The target is 2,4-dihydroxyhept-2-ene-1,7-dioic acid aldolase from Alphaproteobacteria; the stretch shown may be only one domain of it. The binder is a nanobody of 113 residues, numbered straight along the chain rather than by an antibody scheme.

Target sequence: MSQTTAIVATKNASRYLQQLCKHFAHKVEVEFTRAEGTVTLPFGTCRLSADPEHLSMSGASEADNLPRLERFLENHLARFAFRENPTIEWQRSI

Starting binder sequence: DVQLVESGGGLVQPGGSLRLSCAASESIAGVLMMAWYRQGPGEQRELVAVILRSGTTYYADSVKGRFTISRDNAKNMVYLLMSNLRPEDTAVYYCNRVGYGPWGQGTQVTVSS

Modelled complex:
């Protein structure tokens, strides 16, 4: 079981978290509030956390699936953050 | 501030190919979205292609199937491979971070017989 985390500086963290979670709620298992979210995928689990200045995104999966989790989160965040175009840096840990 | 320098433009015949390059002065590895834009004579600058950090790409309908955007985060480079060029592709081409205000000088592409 391997993990990856990115902390994205944004004032729109709760909006992005909710938009992302709402987008997938009818496709996969999702639980969320305006400040916390969990998305369960066949290849791993994503956790989202929002405060006024940061969106924290983390994923847990087998090591071979970590890049897939990172791509999943990035591609979907891009849809909602197109105008802001935030910087993302993943930190992996085992 | 990130500086972006476009190169690789030139004069080419219809049906020809060109590869544009964009060199960034600072790391682009974390930039979620990089893009190529173009501005033809008397026209407004328009979005041509977008590439995400993940490698996912999007294209304007007018260039879909003919242009390929790519990025090399280790070298801080973004590329646009243009194939089957048409006279209407004549423009100054710019690369940039999506939503970033400062523009480079661009690189001229002229498609003429």
């Amino acid at each position: 079981m391997s993990q990856t985390t990115a902390i994205v500086a944004t004032k729109n963290a709760s909006r992005y978290l909710q938009q992302l979670c709402k987008h997938f709620a009818h496709k996969v298992e999702v639980e969320f509030t305006r400040a916390e979210g969990t998305v369960t995928l066949p290849f791993g689990t994503c956790r989202l956390s929002a405060d006024p200045e940061h969106l924290s995104m983390s994923g847990a999966s087998e090591a071979d699936n970590l890049p897939r989790l990172e791509r999943f989160l990035e591609n979907h965040l891009a849809r909602f953050a197109f105008r802001e175009n935030p910087t993302i840096e993943w930190q992996r840990s085992i | 501030d990130v500086q972006l320098v476009e190169s690789g433009g030139g004069l080419v015949q219809p049906g020809g190919s060109l590869r544009l390059s964009c060199a960034a002065s600072e790391s682009i590895a974390g930039v979620l979205m990089m893009a190529w834009y173009r501005q033809g004579p008397g026209e407004q600058r328009e979005l041509v292609a977008v590439i995400l950090r993940s490698g996912t790409t999007y294209y304007a309908d007018s260039v879909k199937g003919r242009f390929t955007i790519s990025r090399d985060n280790a070298k801080n480079m973004v590329y646009l491979l243009m194939s089957n060029l048409r006279p209407e592709d004549t423009a100054v081409y710019y690369c940039n971070r999506v939503g970033y205000g400062p523009w480079g000088q661009g690189t001229q592409v002229t498609v003429s017989s």

Every structure here is computed, and so is the direction of every binding change; no measurement has confirmed either.

The starting design sits on a target helix (R71, E74, N75, A78) and the loop that follows it (F82 to I88). From CDR1, binder G30 pairs backbone to backbone with target I88, L32 rests against E74, A78, P86 and I88, and M33 nestles among A78, F82 and N85 while its backbone hydrogen-bonds to N85. From CDR2, L52 lies against N75 and A78, R53 forms a salt bridge with E74, S54 touches R71 and hydrogen-bonds to N75 and, through its backbone, to E74, and T56 hydrogen-bonds to N75. From CDR3, V98 covers F82 and its backbone hydrogen-bonds to N85. This is the first parent sequence.

## G30S/M33V/M34L/V98G

Three of these positions touch the target in the parent sequence: G30 at I88, M33 at A78, F82 and N85, and V98 at F82 and N85. M34 has no lasting contact. Does G30S/M33V/M34L/V98G render the binder less effective at binding the target?

Yes, far less effective, by prediction. The model cannot place this mutant reliably, so its new contacts are unknown. V33 and G98 are both smaller than what they replace, which probably leaves less apolar surface for A78 and F82, though four substitutions came together and none can be blamed alone. The parent sequence stays.

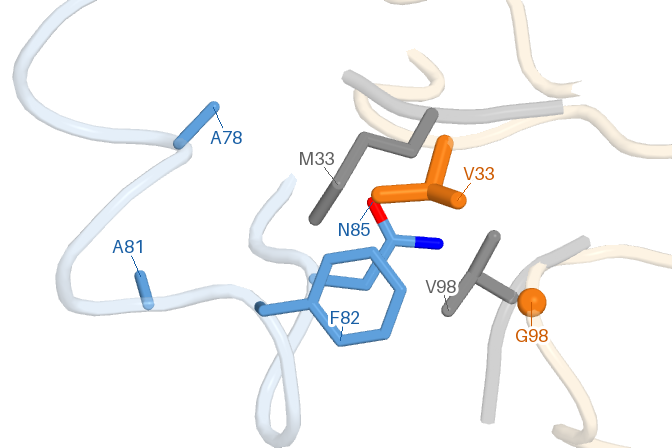
M33V and V98G near target residues A78, A81, F82 and N85, with the old side chains gray, the new ones orange, the target blue, and the variant laid onto the earlier design's pose. These views use one predicted model apiece and draw its polar contacts as dashes; the description keeps to bonds found in a majority of the models.

## G30D/V31W/L32I/R97Y

L32 is the main apolar contact here, against E74, A78, P86 and I88. G30 holds the I88 backbone, while V31 and R97 only graze N85 and T87. Is binding to the target enhanced by the G30D/V31W/L32I/R97Y variant?

No, it is predicted to be strongly diminished, and again the model finds no dependable placement. Tryptophan is much bulkier than valine and may crowd a spot where the parent touches only lightly. The other three changes could matter as much. The parent sequence is unchanged.

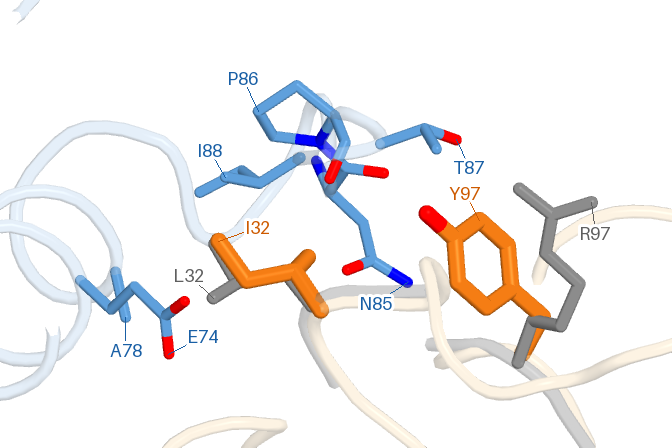
L32I and R97Y near target residues E74, A78, N85, P86, T87 and I88, with the variant laid onto the earlier design's pose.

## G30N/M33V/M34L/V98I

This mutant revisits four positions: G30 at I88, M33 among A78, F82 and N85, M34 away from the target, and V98 on F82 and N85. Position 98 now gains a slightly larger side chain. Is binding to the target preserved in the G30N/M33V/M34L/V98I variant?

No, it is much reduced in the prediction, with no trustworthy docked arrangement. V33 is again shorter than methionine and likely fills less of the space by A78 and F82. How much the other substitutions contribute cannot be separated. The parent sequence carries on.

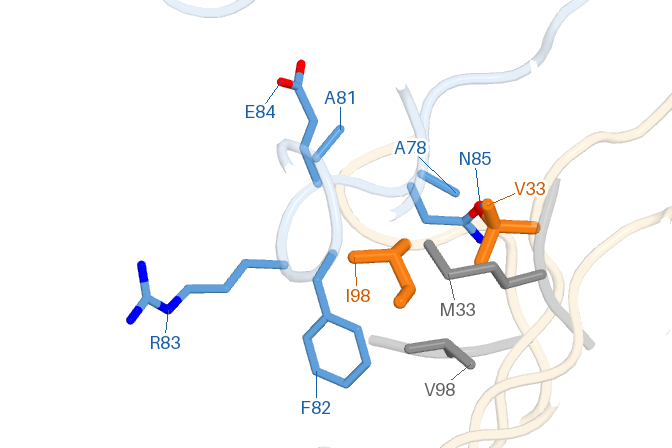
M33V and V98I near target residues A78, A81, F82, R83, E84 and N85.

## L32I/M33S/S54Q/V98H

All four positions touch the target. L32 and M33 supply apolar contact around A78, V98 covers F82, and S54 touches R71 and hydrogen-bonds to E74 and N75. True or false: the L32I/M33S/S54Q/V98H variant binds the target less tightly than the parent sequence does.

True; it is predicted to bind far less tightly, and its position on the target is left unresolved. Serine is small and polar, so S33 probably makes a poor substitute for methionine against A78 and F82. Still, the loss belongs to the set. The parent sequence stays.

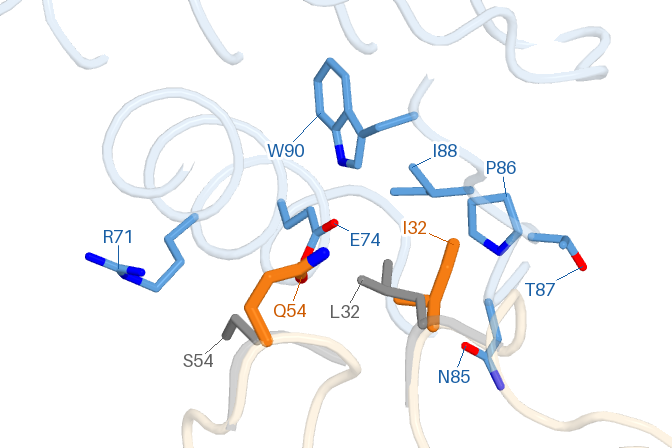
L32I and S54Q near target residues R71, E74, N85, P86, T87, I88 and W90, with the variant laid onto the earlier design's pose.

## M33F/G99N

M33 contacts A78, F82 and N85 and hydrogen-bonds to N85 through its backbone. G99 makes only slight contact with R83. Does M33F/G99N render the binder less effective at binding the target?

No, more effective, according to the prediction. F33 keeps all of M33's contacts, and the N99 side chain now hydrogen-bonds to the backbone of F82 and R83. Those new bonds may outweigh what is lost in CDR2: L52 leaves N75, S54 leaves R71, and T56 loses its hydrogen bond to N75. The two substitutions were not separated. M33F/G99N becomes the parent sequence.

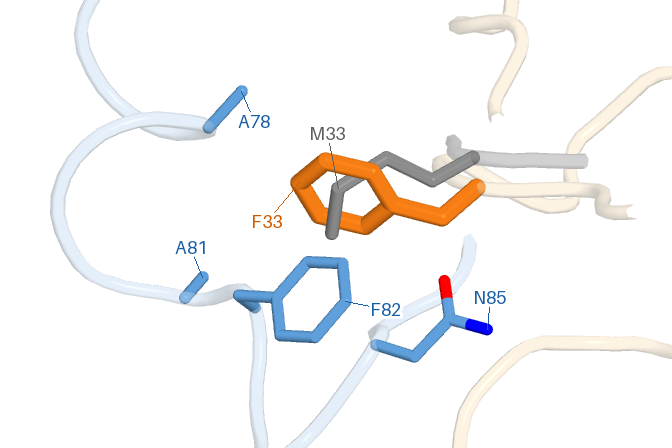
M33F near target residues A78, A81, F82 and N85.

## V31I/V98G

V31 lies lightly against N85, P86 and T87. V98 covers F82, with its backbone hydrogen-bonded to N85. Is binding to the target enhanced by the V31I/V98G variant?

No, it is predicted to be greatly diminished, and the modelled complex is no longer reliable. Glycine has no side chain to set against F82, which is a plausible reason, although V31I was changed at the same time. The parent sequence remains M33F/G99N.

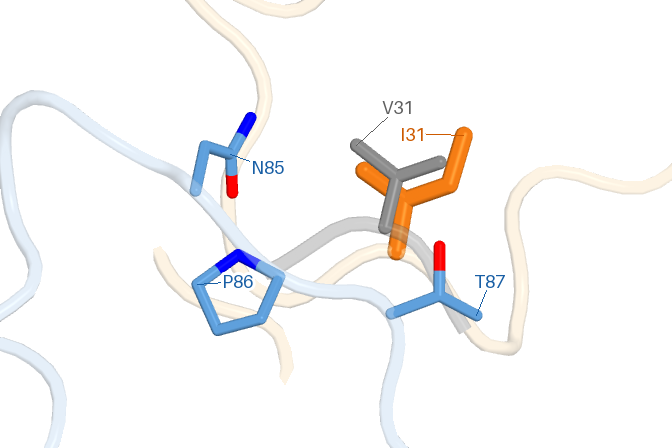
V31I near target residues N85, P86 and T87.

## L32R/V98I

L32 now touches A78, P86 and I88 and pairs backbone to backbone with P86. V98 still sits on F82 and N85. Is binding to the target preserved in the L32R/V98I variant?

No, it's sharply reduced by prediction, with no settled pose. Arginine brings a positive charge to a mostly apolar patch, which likely suits it badly. V98I may add to the harm. The parent sequence holds.

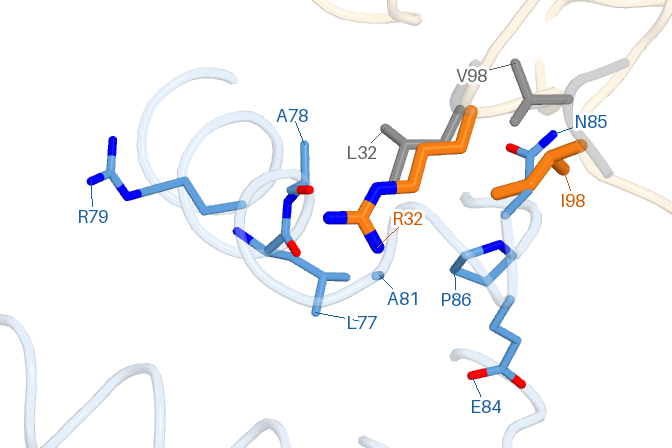
L32R and V98I near target residues L77, A78, R79, A81, E84, N85 and P86, with the variant laid onto the earlier design's pose.

## L32M/R53H

L32 has the same contacts as before, with A78, P86 and I88. R53 lies along E74 and forms a salt bridge with it. True or false: the L32M/R53H variant binds the target less tightly than the parent sequence does.

False; it is predicted to bind more tightly. M32 keeps L32's contacts and adds L77, consistent with a long, flexible, apolar side chain suiting this patch. H53 exchanges the salt bridge for a hydrogen bond to E74 and also reaches I88. Nearby, S54 now rests against E74, and T56 regains its bond to N75. The pair shares the credit and becomes the new parent sequence.

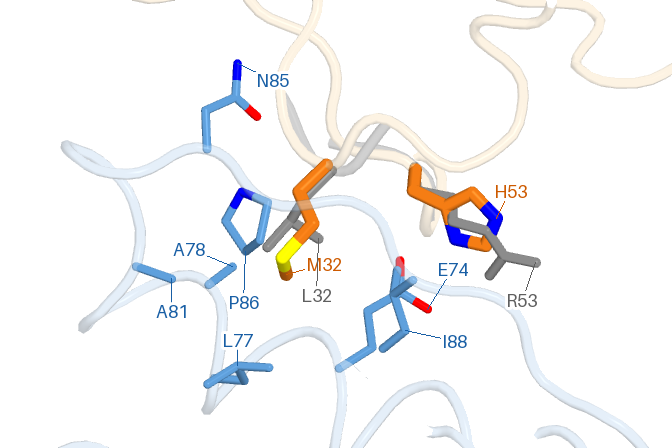
L32M and R53H near target residues E74, L77, A78, A81, N85, P86 and I88.

## G30L/F33A/T56R/V98A

In the current parent, F33 touches A78, A81, F82 and N85. G30 holds I88, T56 hydrogen-bonds to N75, and V98 covers F82. Does G30L/F33A/T56R/V98A render the binder less effective at binding the target?

Yes, far less effective in the prediction, which offers no credible placement. Alanine at 33 and 98 removes much of the apolar surface facing F82, a likely contributor among four simultaneous changes. The parent sequence stays.

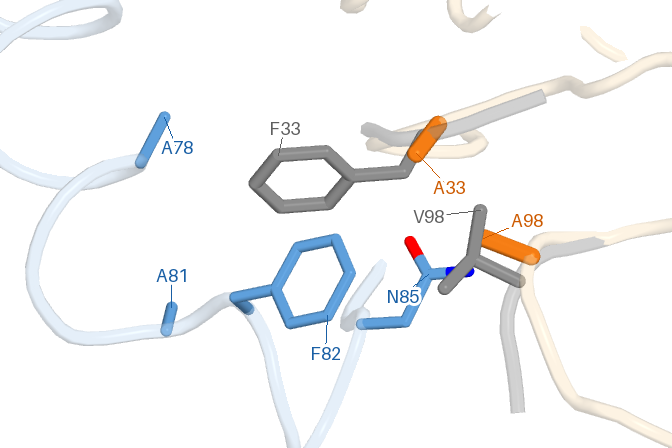
F33A and V98A near target residues A78, A81, F82 and N85, with the variant laid onto the earlier design's pose.

## F33V/T56V/R97D/V98I

F33 and V98 cover F82, T56 hydrogen-bonds to N75, and R97 brushes N85. Is binding to the target enhanced by the F33V/T56V/R97D/V98I variant?

No, it is markedly diminished by prediction, and the new contacts cannot be read. Valine lacks phenylalanine's broad aromatic ring, and V56 cannot hydrogen-bond through its side chain. Either could contribute; neither is isolated. The parent sequence is kept.

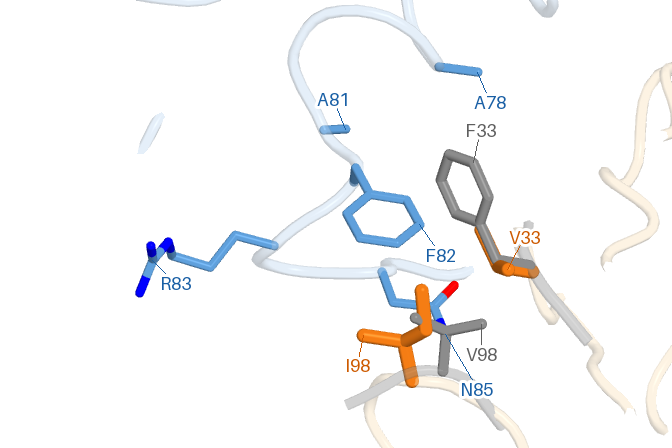
F33V and V98I near target residues A78, A81, F82, R83 and N85, with the variant laid onto the earlier design's pose.

## G30D/R97I

G30 pairs with the backbone of I88, and R97 makes only a light contact with N85. Is binding to the target preserved in the G30D/R97I variant?

No, it's heavily reduced, the prediction says, and the pose is lost. Aspartate adds bulk and negative charge where glycine had no side chain, which may disturb the pairing with I88. The parent's contacts at R97 are too slight to explain much. The parent sequence continues.

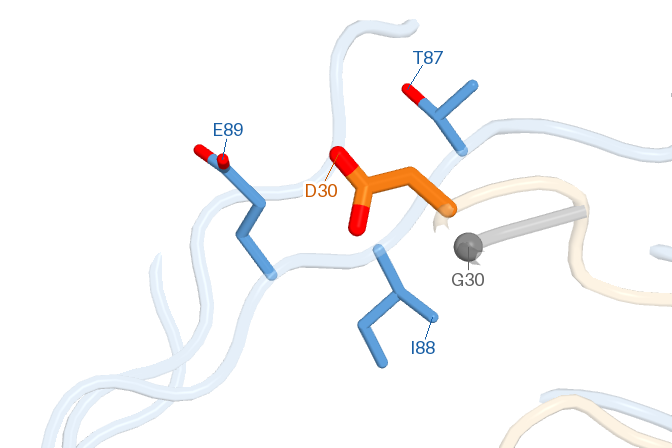
G30D near target residues T87, I88 and E89.

## S54T/G101P

S54 hydrogen-bonds to N75 and, through its backbone, to E74, which it also touches. G101 has no lasting contact with the target. True or false: the S54T/G101P variant binds the target less tightly than the parent sequence does.

True; it is predicted to bind far less tightly, without a dependable structure. Proline is much more rigid than glycine, so G101P may upset the shape of CDR3 without touching the target itself. That is an inference, since S54T came with it. The parent sequence stands.

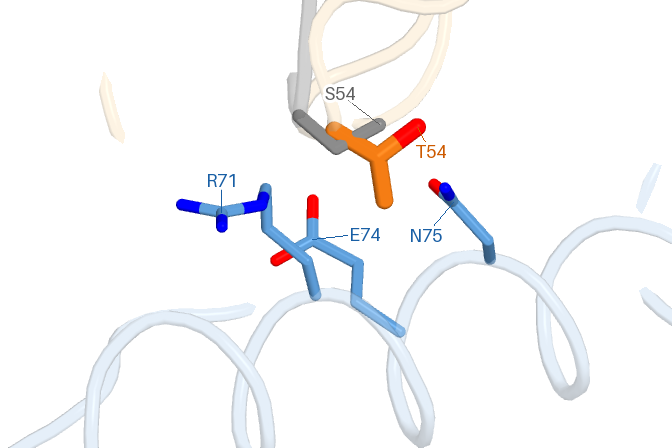
S54T near target residues R71, E74 and N75, with the variant laid onto the earlier design's pose.

## L52T/H53R/S54T/Y58K

L52 touches A78, H53 hydrogen-bonds to E74 and meets I88, and S54 contacts E74 and N75. Y58 stays clear of the target. Does L52T/H53R/S54T/Y58K render the binder less effective at binding the target?

No, more effective, by prediction. R53 restores the salt bridge to E74 and keeps the contact with I88, a natural match of opposite charges. T54 still touches E74 and hydrogen-bonds to N75, but loses the backbone bond to E74. T52 and K58 have no stable contact, V50 now meets F82, and T56 again loses N75. The gain belongs to the group. It also shows that S54T can be accommodated, at least in this company. This mutant becomes the parent sequence.

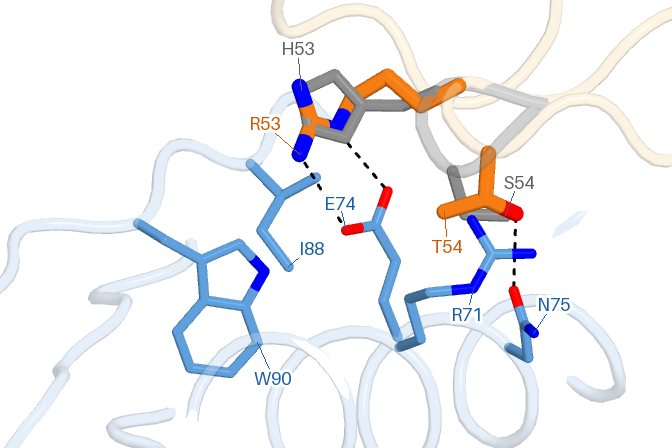
H53R and S54T near target residues R71, E74, N75, I88 and W90.

## F33M/T54S

F33 contacts A78, A81, F82 and N85; T54 touches E74 and hydrogen-bonds to N75. Both substitutions bring back residues from the starting design. Is binding to the target enhanced by the F33M/T54S variant?

No, it is predicted to be strongly diminished. Here the new contacts can be read: M33 keeps F82 and N85 but loses A78 and A81, while S54 keeps its bond to N75 and trades E74 for R71. M32 gains E74. The lost aromatic contact is a likely factor, but these modest shifts don't fully explain so large a drop. The parent sequence stays.

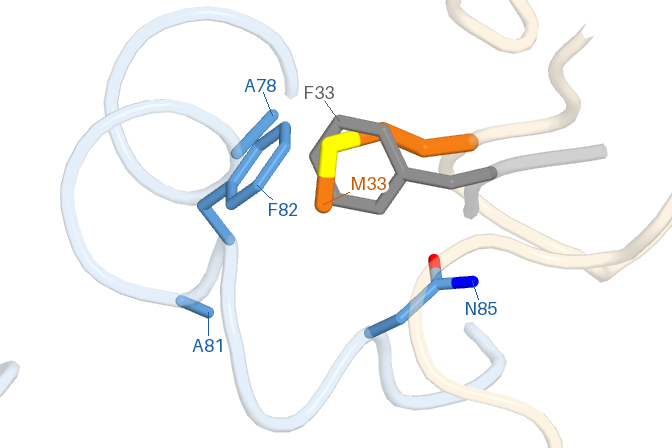
F33M near target residues A78, A81, F82 and N85.

## F33Y/V98I

F33 and V98 meet at F82, and the backbone of each hydrogen-bonds to N85. Is binding to the target preserved in the F33Y/V98I variant?

No, it's greatly reduced in the prediction, and no clear pose emerges. Tyrosine keeps the ring but adds a polar hydroxyl, perhaps unwelcome beside A78 and A81. V98I may share the blame. The parent sequence is retained.

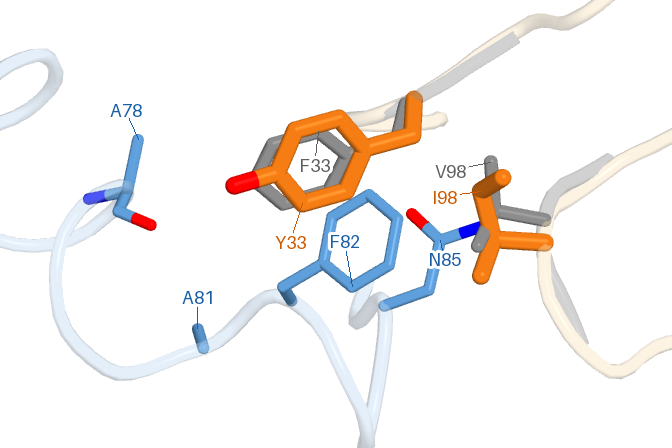
F33Y and V98I near target residues A78, A81, F82 and N85, with the variant laid onto the earlier design's pose.

## V31A/F33Y/R53K/V98A

V31 lightly touches N85, P86 and T87, F33 fills its apolar site, R53 bridges to E74, and V98 covers F82. True or false: the V31A/F33Y/R53K/V98A variant binds the target less tightly than the parent sequence does.

True; it is predicted to bind far less tightly, with its contacts unresolved. Lysine keeps the positive charge at 53, so charge alone does not account for the loss; the smaller A98 may leave F82 less well covered. The parent sequence, last changed by L52T/H53R/S54T/Y58K, is therefore the overall best, and it is predicted to bind far better than the starting design.

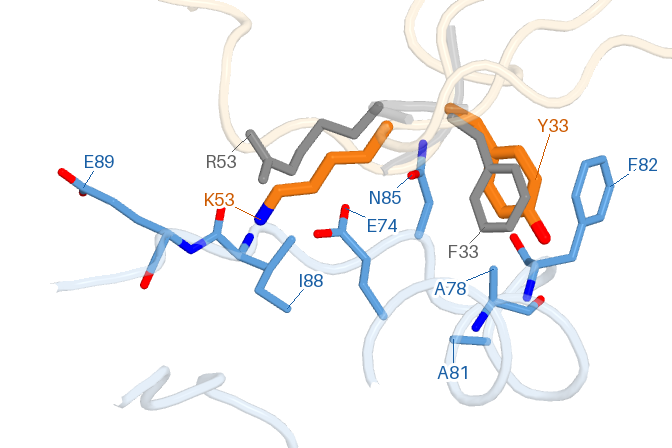
F33Y and R53K near target residues E74, A78, A81, F82, N85, I88 and E89, with the variant laid onto the earlier design's pose.

Final binder sequence: DVQLVESGGGLVQPGGSLRLSCAASESIAGVMFMAWYRQGPGEQRELVAVITRTGTTKYADSVKGRFTISRDNAKNMVYLLMSNLRPEDTAVYYCNRVNYGPWGQGTQVTVSS

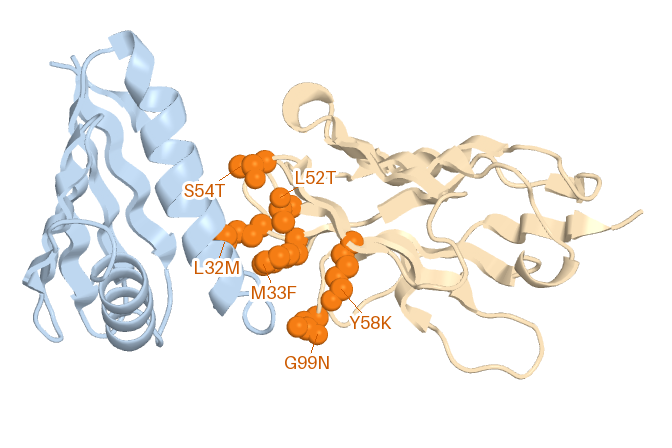
The whole final complex, with the target pale blue, the binder pale orange, and side chains that differ from the start shown as orange spheres.

## What this target wants from a binder

The predictions favor an apolar core around target A78 and F82. Binder position 33 does best with phenylalanine: valine, serine, alanine, tyrosine and a return to methionine all appear in mutants predicted to be much weaker. Position 32 favors a long, flexible, apolar side chain; methionine does well, while isoleucine and arginine appear only in losing sets. Position 98 favors valine. Glycine, alanine, isoleucine and histidine all coincide with large losses, though never alone.

Around that core, the predictions favor polar partners. Arginine at 53 suits the negative charge of E74, and histidine also serves; lysine was tried only in a losing group. A small hydroxyl residue at 54 can reach N75, and threonine sits there in the final design. Asparagine at 99 hydrogen-bonds to the backbone of F82 and R83.

Glycine at 30 is best left alone, since serine, aspartate, asparagine and leucine all accompany heavy losses. Proline at 101 is a risk, and changes at 31, 56 and 97 have brought no predicted gain. Because most substitutions were tested together, these are preferences to test one at a time, not settled rules.